# Substitutions at the interface of a minibinder and a 4-oxalocrotonate tautomerase family protein

The binder covers the N-terminal strand of its target, the helix beside that strand, and a small patch of residues from later in the chain. The target is a 4-oxalocrotonate tautomerase family protein from Betaproteobacteria, and the binder is an 85-residue minibinder.

Target sequence: MPIVKVEMLAGRDAETKQRIATEITETLARHAGSDPAHVYVMFNDVAHADWAVGGRFFTPPPPPVLAD

Starting binder sequence: GKLTLAERIEKYRELAELVMGPIFEILAAYGVLPPSRLELDFVEPDAVYRRRARGVYDANDNLVGVEILSEEVFEEDEAEDEDED

Modelled complex:
Amino acid sequence: MPIVKVEMLAGRDAETKQRIATEITETLARHAGSDPAHVYVMFNDVAHADWAVGGRFFTPPPPPVLAD
Amino acid sequence: GKLTLAERIEKYRELAELVMGPIFEILAAYGVLPPSRLELDFVEPDAVYRRRARGVYDANDNLVGVEILSEEVFEEDEAEDEDED
């Protein structure tokens, strides 16, 4: 039974996470012979202020400008 | 017939080698930028194989490789007698 935990900077929406989880599941099923119903995918979104590398935190992107 | 624990661990190591790159490429295709990390567990009733890795990126944030951070095996086999001395 595979368990995949993804750690990444926050900002992706649920639809994008669903597509990622689907493709990861298919990858494990194809290469590992896993039952796709028992491939676990977890996302651990890390806020920019919570992830430092080399003593520096990441700068979040500016908010998108609403078109209307 | 059944595979020994060592044989099962070697199989999981090979499977992890096959899937880690493709998984990071999926993340990149959906706009995941550095940093990115994966923890992959293959869980059995008597053992867990775990590999941790991160994506390696160039100056333009293109995924160019995978760096293995750790590899661990956790065993829950039948009553090991590790206090034999």
């Amino acid at each position: 039974m595979p368990i995949v935990k993804v750690e990444m900077l926050a900002g992706r929406d649920a639809e994008t996470k669903q597509r990622i989880a689907t493709e990861i599941t298919e990858t494990l099923a194809r290469h590992a012979g896993s039952d796709p119903a028992h491939v676990y995918v977890m996302f651990n979104d890390v806020a920019h202020a919570d992830w430092a590398v080399g003593g520096r935190f990441f700068t979040p992107p500016p908010p998108p400008v609403l078109a209307d | 017939g059944k595979l020994t624990l060592a044989e099962r661990i070697e199989k999981y190591r090979e499977l992890a080698e096959l899937v880690m790159g493709p998984i990071f490429e999926i993340l990149a295709a959906y706009g995941v930028l550095p940093p990115s990390r994966l923890e992959l567990d293959f869980v059995e009733p008597d053992a867990v194989y775990r590999r941790r890795a991160r994506g390696v990126y160039d100056a333009n944030d293109n995924l160019v490789g995978v760096e293995i951070l750790s590899e661990e095996v956790f065993e829950e086999d039948e009553a090991e007698d590790e206090d034999e001395d």

The binder's first helix lies along the target helix. A loop then passes target Met8, Leu9 and Arg12 and leads into the binder's first strand, which pairs with the target strand through backbone hydrogen bonds.

All structures and binding outcomes here are computed rather than measured. Each round makes two substitutions in the incumbent, the best design up to that point, and is compared with it.

## The loop and the helix contact

Round 1 changes valine 32 to serine and arginine 37 to alanine. Predicted binding is on par with that of the incumbent, the starting design. In the binder's loop, Ser32 only grazes target Met8 and Arg12, against which the valine rests. Ala37 loses the contact with target Trp51 but keeps the backbone hydrogen bond to Glu7. New contacts, from binder Gly31 to target Arg12 and binder Leu38 to target Val4, may offset these losses. Neither substitution is kept.

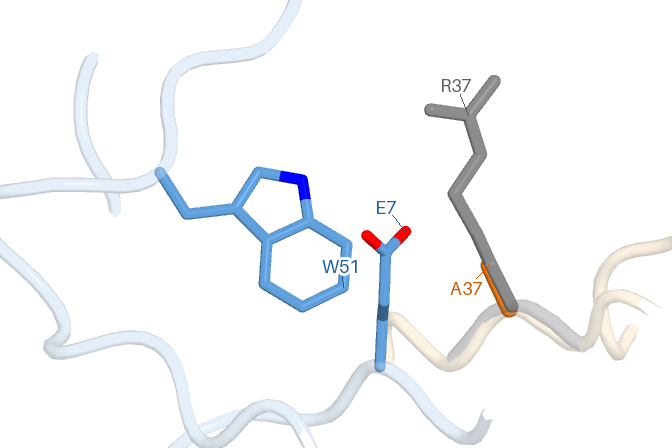
Arginine 37 to alanine beside target Glu7 and Trp51, with the old side chain in gray, the new one in orange and target residues in blue. These views use one predicted model apiece and draw its polar contacts as dashes; the text follows the consensus of the predictions, so the two can differ.

Round 2 changes proline 22 to lysine and serine 36 to alanine. In silico, affinity improves over the incumbent. Within the binder's first helix, Pro22 hardly reaches target Thr27, whereas Lys22 lies against both Thr27 and His31. Binder Leu18 takes over from Val19 at target His31, and binder Ile23 and Phe42 gain nonpolar contacts. Ala36, like the serine, only brushes target Glu7. A longer side chain and relief from a helix-distorting proline are plausible causes, although the two substitutions are not separated. This variant becomes the incumbent.

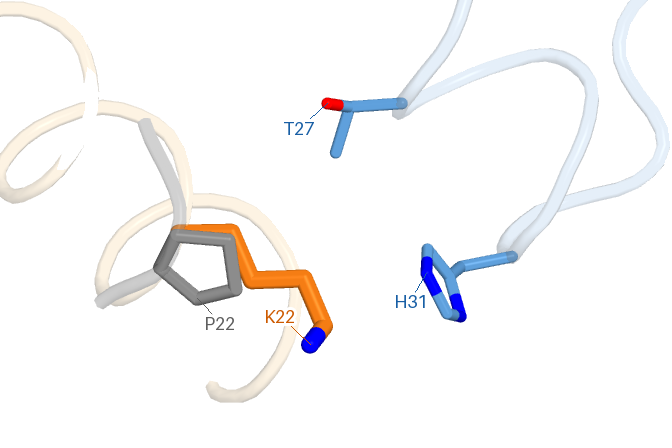
Proline 22 to lysine, with target Thr27 and His31.

## The paired strands and their neighbors

Round 3 changes alanine 36 to aspartate and leucine 38 to phenylalanine. Binding-wise, the variant is predicted to be impaired. On the binder's strand, Phe38 keeps the leucine's contact with target Val6 and adds Val4, but binder Ile23 loses Val4, so the ring may simply displace a neighbor. Asp36 puts a negative charge near target Glu7, though it makes little contact. Binder Glu39 regains a salt bridge to target Lys5, while binder Arg50 comes close to that like-charged lysine.

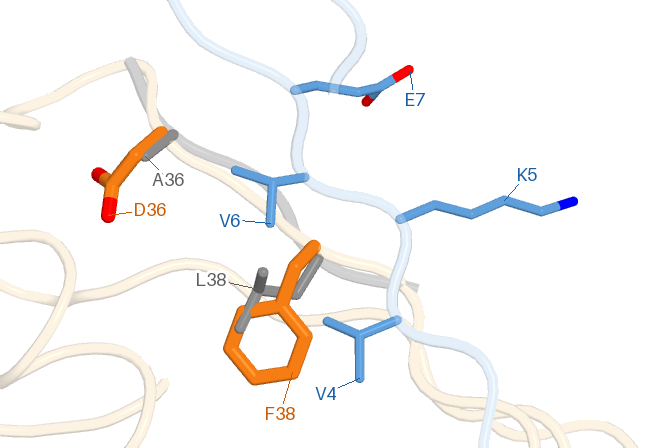
Leucine 38 to phenylalanine and alanine 36 to aspartate, with target Val4, Lys5, Val6 and Glu7.

In round 4, introducing arginine 37 to tyrosine and leucine 38 to arginine lowers the predicted affinity. The incumbent's Arg37 has a backbone hydrogen bond and a salt bridge to target Glu7 and touches Trp51, and Tyr37 retains none of these. Arg38 still meets target Val6 and hydrogen bonds to the Glu7 backbone, but it brings a charge to a nonpolar site. Either the weakened strand pairing or that charge could explain the decline.

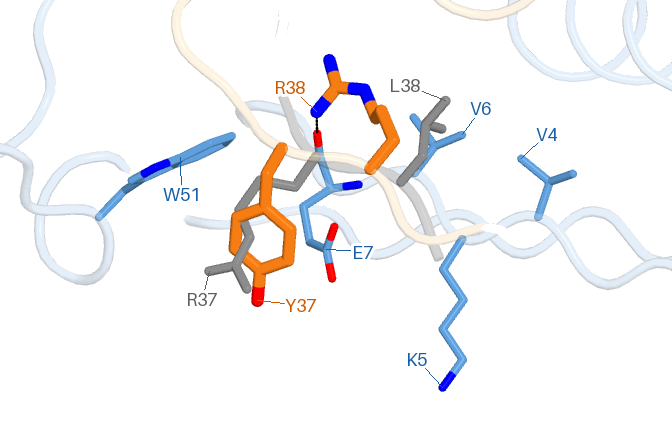
Leucine 38 to arginine and arginine 37 to tyrosine, with target Val4 to Glu7 and Trp51.

Round 5 changes valine 19 to alanine and leucine 40 to lysine. Predicted binding is far worse than that of the incumbent. Shortening the helix residue at position 19 removes its contact with target Thr27. On the strand, Leu40 has only glancing contacts, whereas Lys40 presses against target Val4 and Leu28, and binder Phe42 loses Leu28. Burying a charge among these hydrophobic residues is a likely cost, though the alanine may contribute.

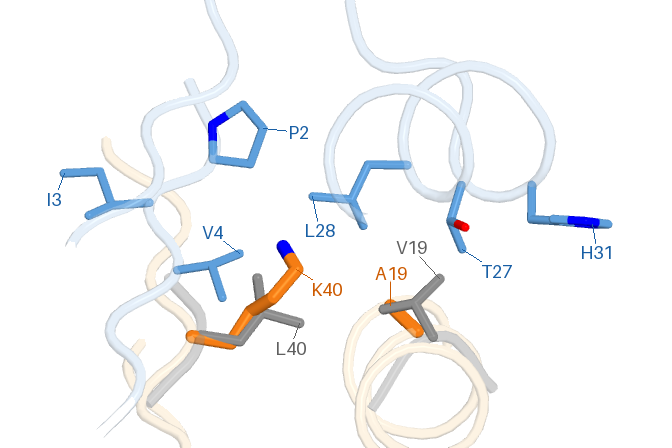
Leucine 40 to lysine and valine 19 to alanine, with target Pro2, Ile3, Val4, Thr27, Leu28 and His31.

Round 6 changes valine 32 to phenylalanine and glutamate 39 to tryptophan. In silico, affinity declines relative to the incumbent. Phe32 extends the valine's contact with target Met8 to Arg12 and Ile20, and Trp39 lies against target Lys5 with the backbone hydrogen bond intact. However, binder Pro35 loses target Leu9, and binder Arg37 loses its salt bridge to Glu7. The added bulk may unsettle the segment between the two substitutions.

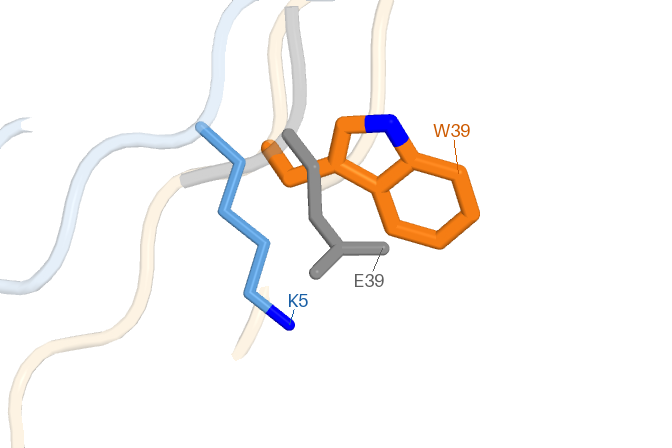
Glutamate 39 to tryptophan, with target Lys5.

Round 7 changes the same positions, valine 32 to isoleucine and glutamate 39 to glutamine. Binding-wise, the variant is predicted to be improved. Ile32 touches both target Met8 and Arg12, and binder Ala36 now also rests on Met8. Gln39 keeps the backbone hydrogen bond to target Lys5, and since the incumbent's Glu39 has no salt bridge there, removing the charge breaks none. Binder Ile26 and Leu27 lose target Ile20. A modestly larger aliphatic group may seat the loop better, but its effect is not isolated from that of the glutamine. Both substitutions pass into the new incumbent.

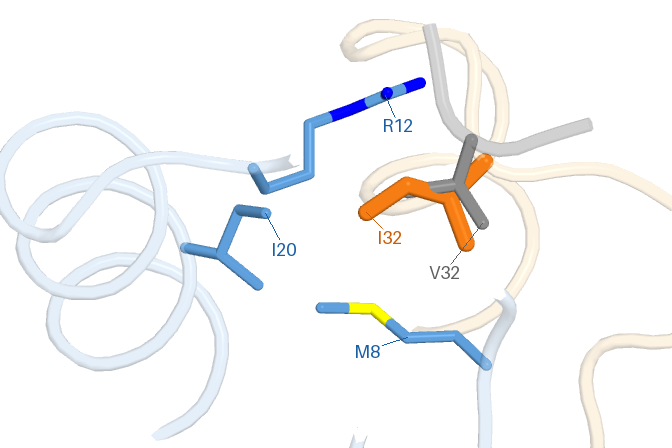
Valine 32 to isoleucine, with target Met8, Arg12 and Ile20.

## The first helix and the loop that follows it

In round 8, introducing isoleucine 23 to phenylalanine and alanine 29 to arginine leaves the predicted affinity about the same. Phe23 keeps the isoleucine's contacts with target Val4 and Ile24 and reaches Thr27 and Leu28 as well. Arg29 forms a salt bridge to target Glu23, where the alanine has no steady contact. Binder Tyr30 stops resting against that glutamate, and binder Val19 loses target His31, so the gains may be partly exchanges. The incumbent stands.

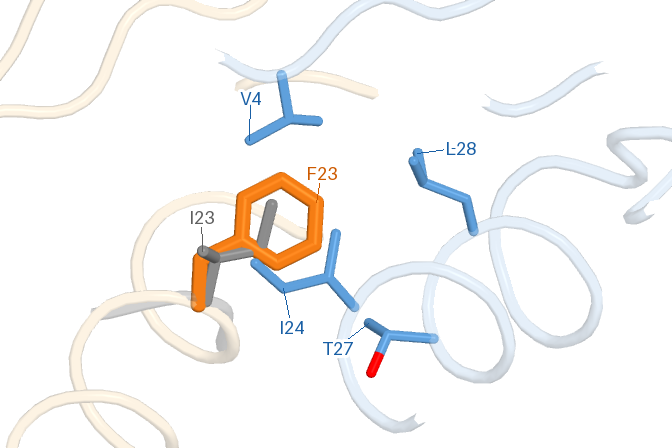
Isoleucine 23 to phenylalanine, with target Val4, Ile24, Thr27 and Leu28.

Round 9 changes tyrosine 30 to histidine and glutamate 82 to aspartate. Predicted binding matches that of the incumbent. At the end of the binder's helix, Tyr30 lies against target Thr16, Arg19, Ile20 and Glu23, with a hydrogen bond to Glu23 and a backbone hydrogen bond to Arg12. His30 preserves all of this except the close packing with Glu23, which suggests that a smaller polar ring can serve. Binder position 82 has no steady target contact in either form.

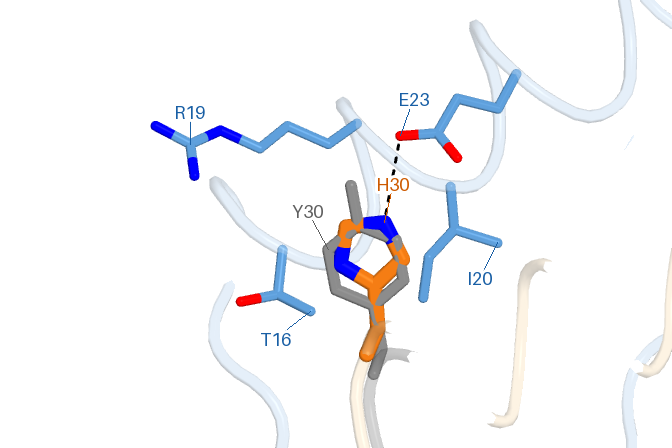
Tyrosine 30 to histidine, with target Thr16, Arg19, Ile20 and Glu23.

Round 10 changes isoleucine 23 to valine and tyrosine 30 to asparagine. In silico, affinity falls below that of the incumbent. Val23 still touches target Ile24 but no longer Val4. Asn30 hydrogen bonds to target Arg19 and Glu23 and touches Ile20, yet gives up the ring's packing against Thr16, Arg19 and Glu23 and the backbone bond to Arg12. Both side chains shrink, and the new polar contact apparently fails to compensate for the lost surface.

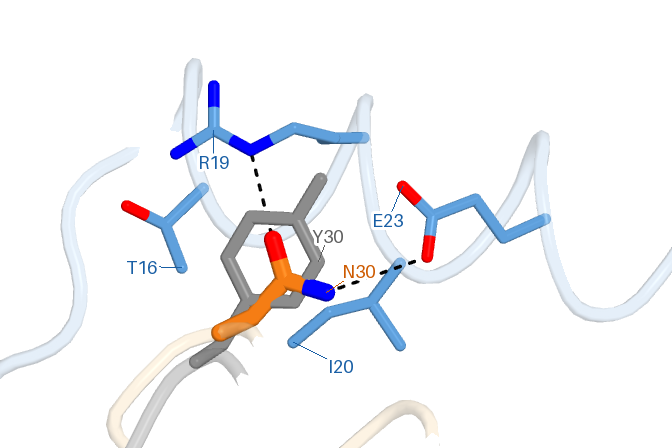
Tyrosine 30 to asparagine, with target Thr16, Arg19, Ile20 and Glu23.

Round 11 pairs tyrosine 30 to histidine with isoleucine 68 to valine. Binding-wise, the variant is predicted to be essentially unchanged. His30 makes the same contacts as in round 9, including the hydrogen bond to target Glu23. Position 68, in the binder's third strand, makes no lasting contact with the target before or after.

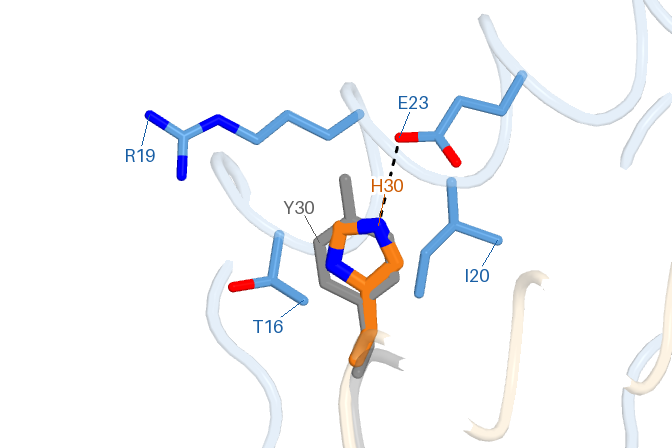
Tyrosine 30 to histidine, shown against target Thr16, Arg19, Ile20 and Glu23.

In round 12, introducing leucine 15 to phenylalanine and proline 35 to methionine lowers the predicted affinity. Phe15 touches target Ala32, just as the leucine does. In the loop, Met35 keeps the proline's contacts with target Trp51 and Phe58 but trades Leu9 for Val53, and binder Ala36 loses target Met8. Proline restricts the backbone, so a flexible replacement may loosen the loop, although an effect of Phe15 cannot be excluded.

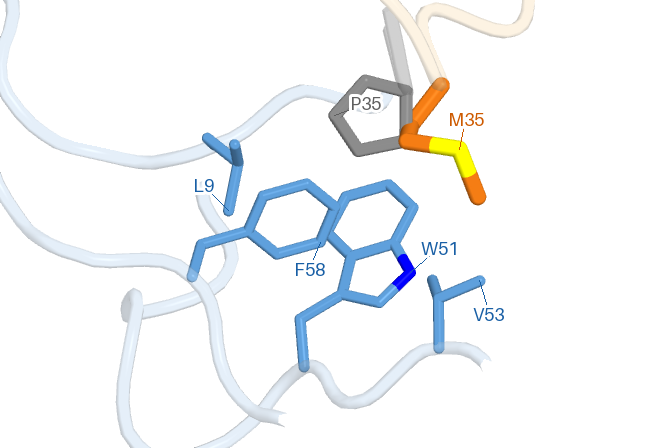
Proline 35 to methionine, with target Leu9, Trp51, Val53 and Phe58.

Round 13 combines tyrosine 30 to histidine with valine 48 to isoleucine. Predicted binding is level with that of the incumbent. His30 again covers target Thr16, Arg19 and Ile20 and retains the tyrosine's hydrogen bonds. Neither residue at position 48, in the binder's second strand, engages the target steadily.

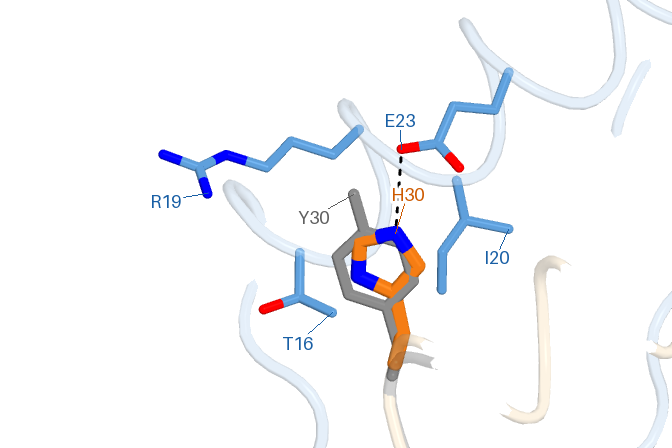
Tyrosine 30 to histidine, beside target Thr16, Arg19, Ile20 and Glu23.

Round 14 combines isoleucine 23 to phenylalanine with tyrosine 30 to histidine. In silico, affinity is on par with the incumbent. Phe23 again adds target Thr27 and Leu28 to its neighbors, while His30 keeps the hydrogen bond to target Glu23 but here loses the backbone bond to Arg12. As in round 8, the wider reach of the phenylalanine comes with no net predicted gain.

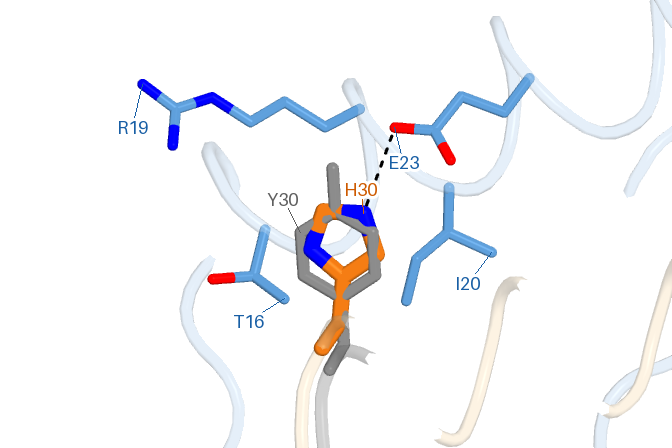
Tyrosine 30 to histidine, with target Thr16, Arg19, Ile20 and Glu23 drawn around it.

## The loop, strand and helix contacts

Round 15 changes isoleucine 32 to histidine and arginine 37 to alanine. Binding-wise, the variant is predicted to be impaired. His32 loses target Met8 and only skims Arg12, and the backbone hydrogen bonds from binder Tyr30 and Gly31 to Arg12 disappear. Ala37 keeps the backbone bond to target Glu7, the only contact of Arg37 in this incumbent. Because Ala37 is tolerated in round 1, albeit in a different background, the histidine is the likelier cause.

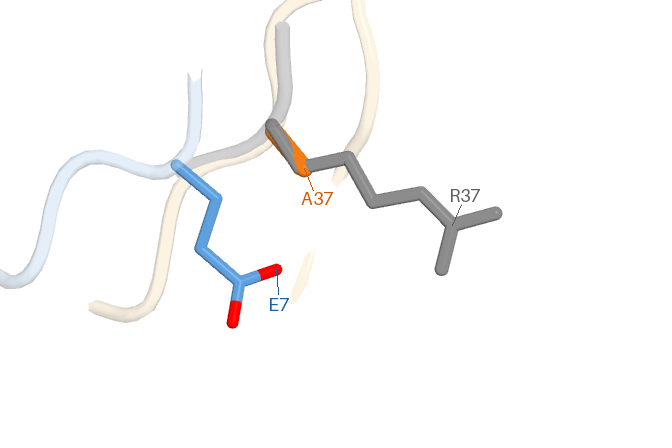
Arginine 37 to alanine, with target Glu7.

In round 16, introducing alanine 36 to leucine and valine 43 to alanine keeps the predicted affinity roughly level. Leu36 exchanges the alanine's contact with target Met8 for glancing ones with Val6, Glu7, Met8 and Trp51. At the end of the binder's strand, Ala43 loses side-chain contact with target Met1 and Ile3 but holds the backbone bond to Met1. Binder Leu38 also loses target Val6, and binder Tyr30 its backbone bond to Arg12. The contacts do not explain why these losses cost so little.

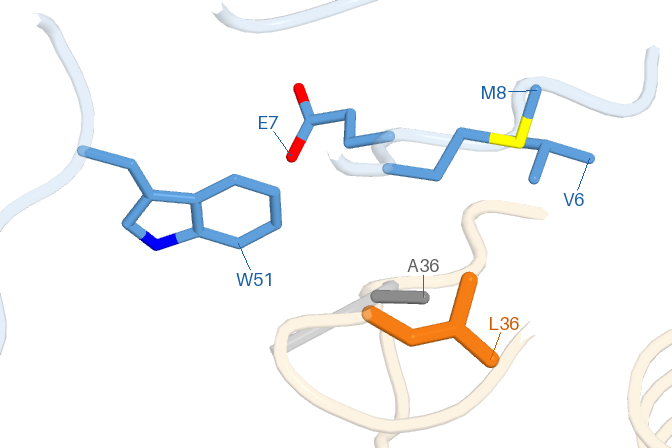
Alanine 36 to leucine, with target Val6, Glu7, Met8 and Trp51.

Round 17 changes isoleucine 26 to valine and leucine 38 to phenylalanine. Predicted binding is worse than that of the incumbent. On the binder's helix, Val26 keeps target Glu23 but touches Ile20 in place of Ile24. Phe38 again reaches target Val4 as well as Val6. Both variants with Phe38 decline, which suggests that the ring fits poorly, though it is never tested alone.

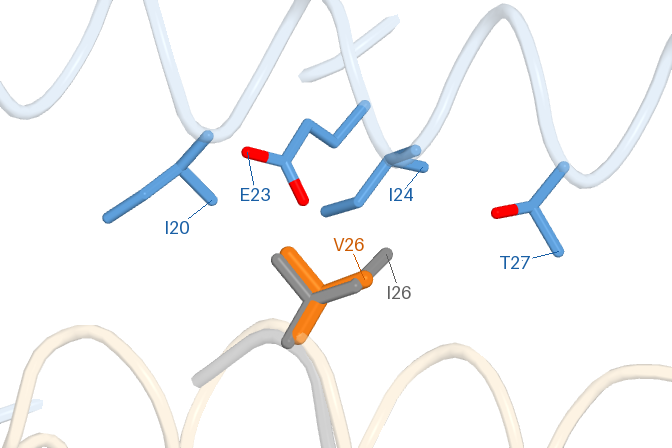
Isoleucine 26 to valine, with target Ile20, Glu23, Ile24 and Thr27.

## The final complex

The best design overall is the variant from round 7, which carries proline 22 to lysine, valine 32 to isoleucine, serine 36 to alanine and glutamate 39 to glutamine. Its predicted binding is far better than that of the starting design, and its interface is modelled with confidence.

Final binder sequence: GKLTLAERIEKYRELAELVMGKIFEILAAYGILPPARLQLDFVEPDAVYRRRARGVYDANDNLVGVEILSEEVFEEDEAEDEDED

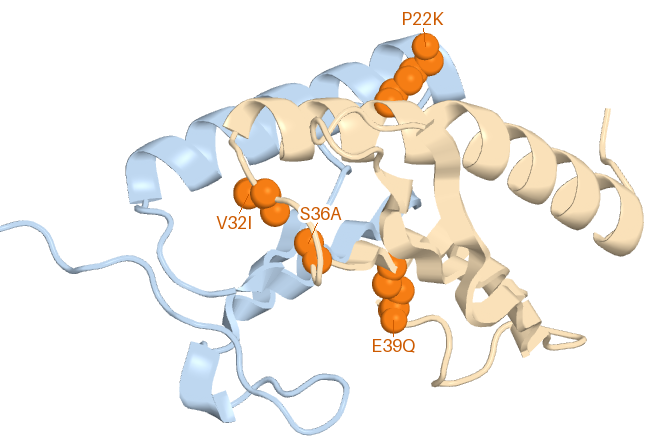
The final complex, with the target in pale blue, the binder in pale orange and the side chains that differ from the start as orange spheres.

## What the target wants from a binder

The predictions favor a binder strand whose backbone pairs with target Met1, Ile3, Lys5 and Glu7, here through binder positions 43, 41, 39 and 37. The side chains at 37 and 43 appear dispensable when that pairing survives, and neutral glutamine suffices at 39. Facing target Val4, Val6 and Leu28, the preference is for nonpolar residues: leucine at binder positions 38 and 40, and phenylalanine at 42.

Along the target helix, the predictions favor lysine over proline at binder position 22, opposite Thr27 and His31, and a hydrophobic residue at least as large as isoleucine at 23. Position 30 suits a ring that can hydrogen bond to target Glu23, either tyrosine or histidine. In the loop, the preferred combination is isoleucine at 32 and alanine at 36 against target Met8, with proline at 35 against Leu9, Trp51 and Phe58.

Because substitutions come in pairs, what to avoid is inferred. The predictions disfavor charges at binder positions 38 and 40, aromatic rings at 32 and 38, and bulky aromatics at 37 and 39. Variants with aspartate at 36, methionine at 35, asparagine at 30 or shortened helix side chains at 19, 23 and 26 also fare worse. Additional contacts alone do not reliably raise the predicted affinity, particularly when neighboring residues lose theirs.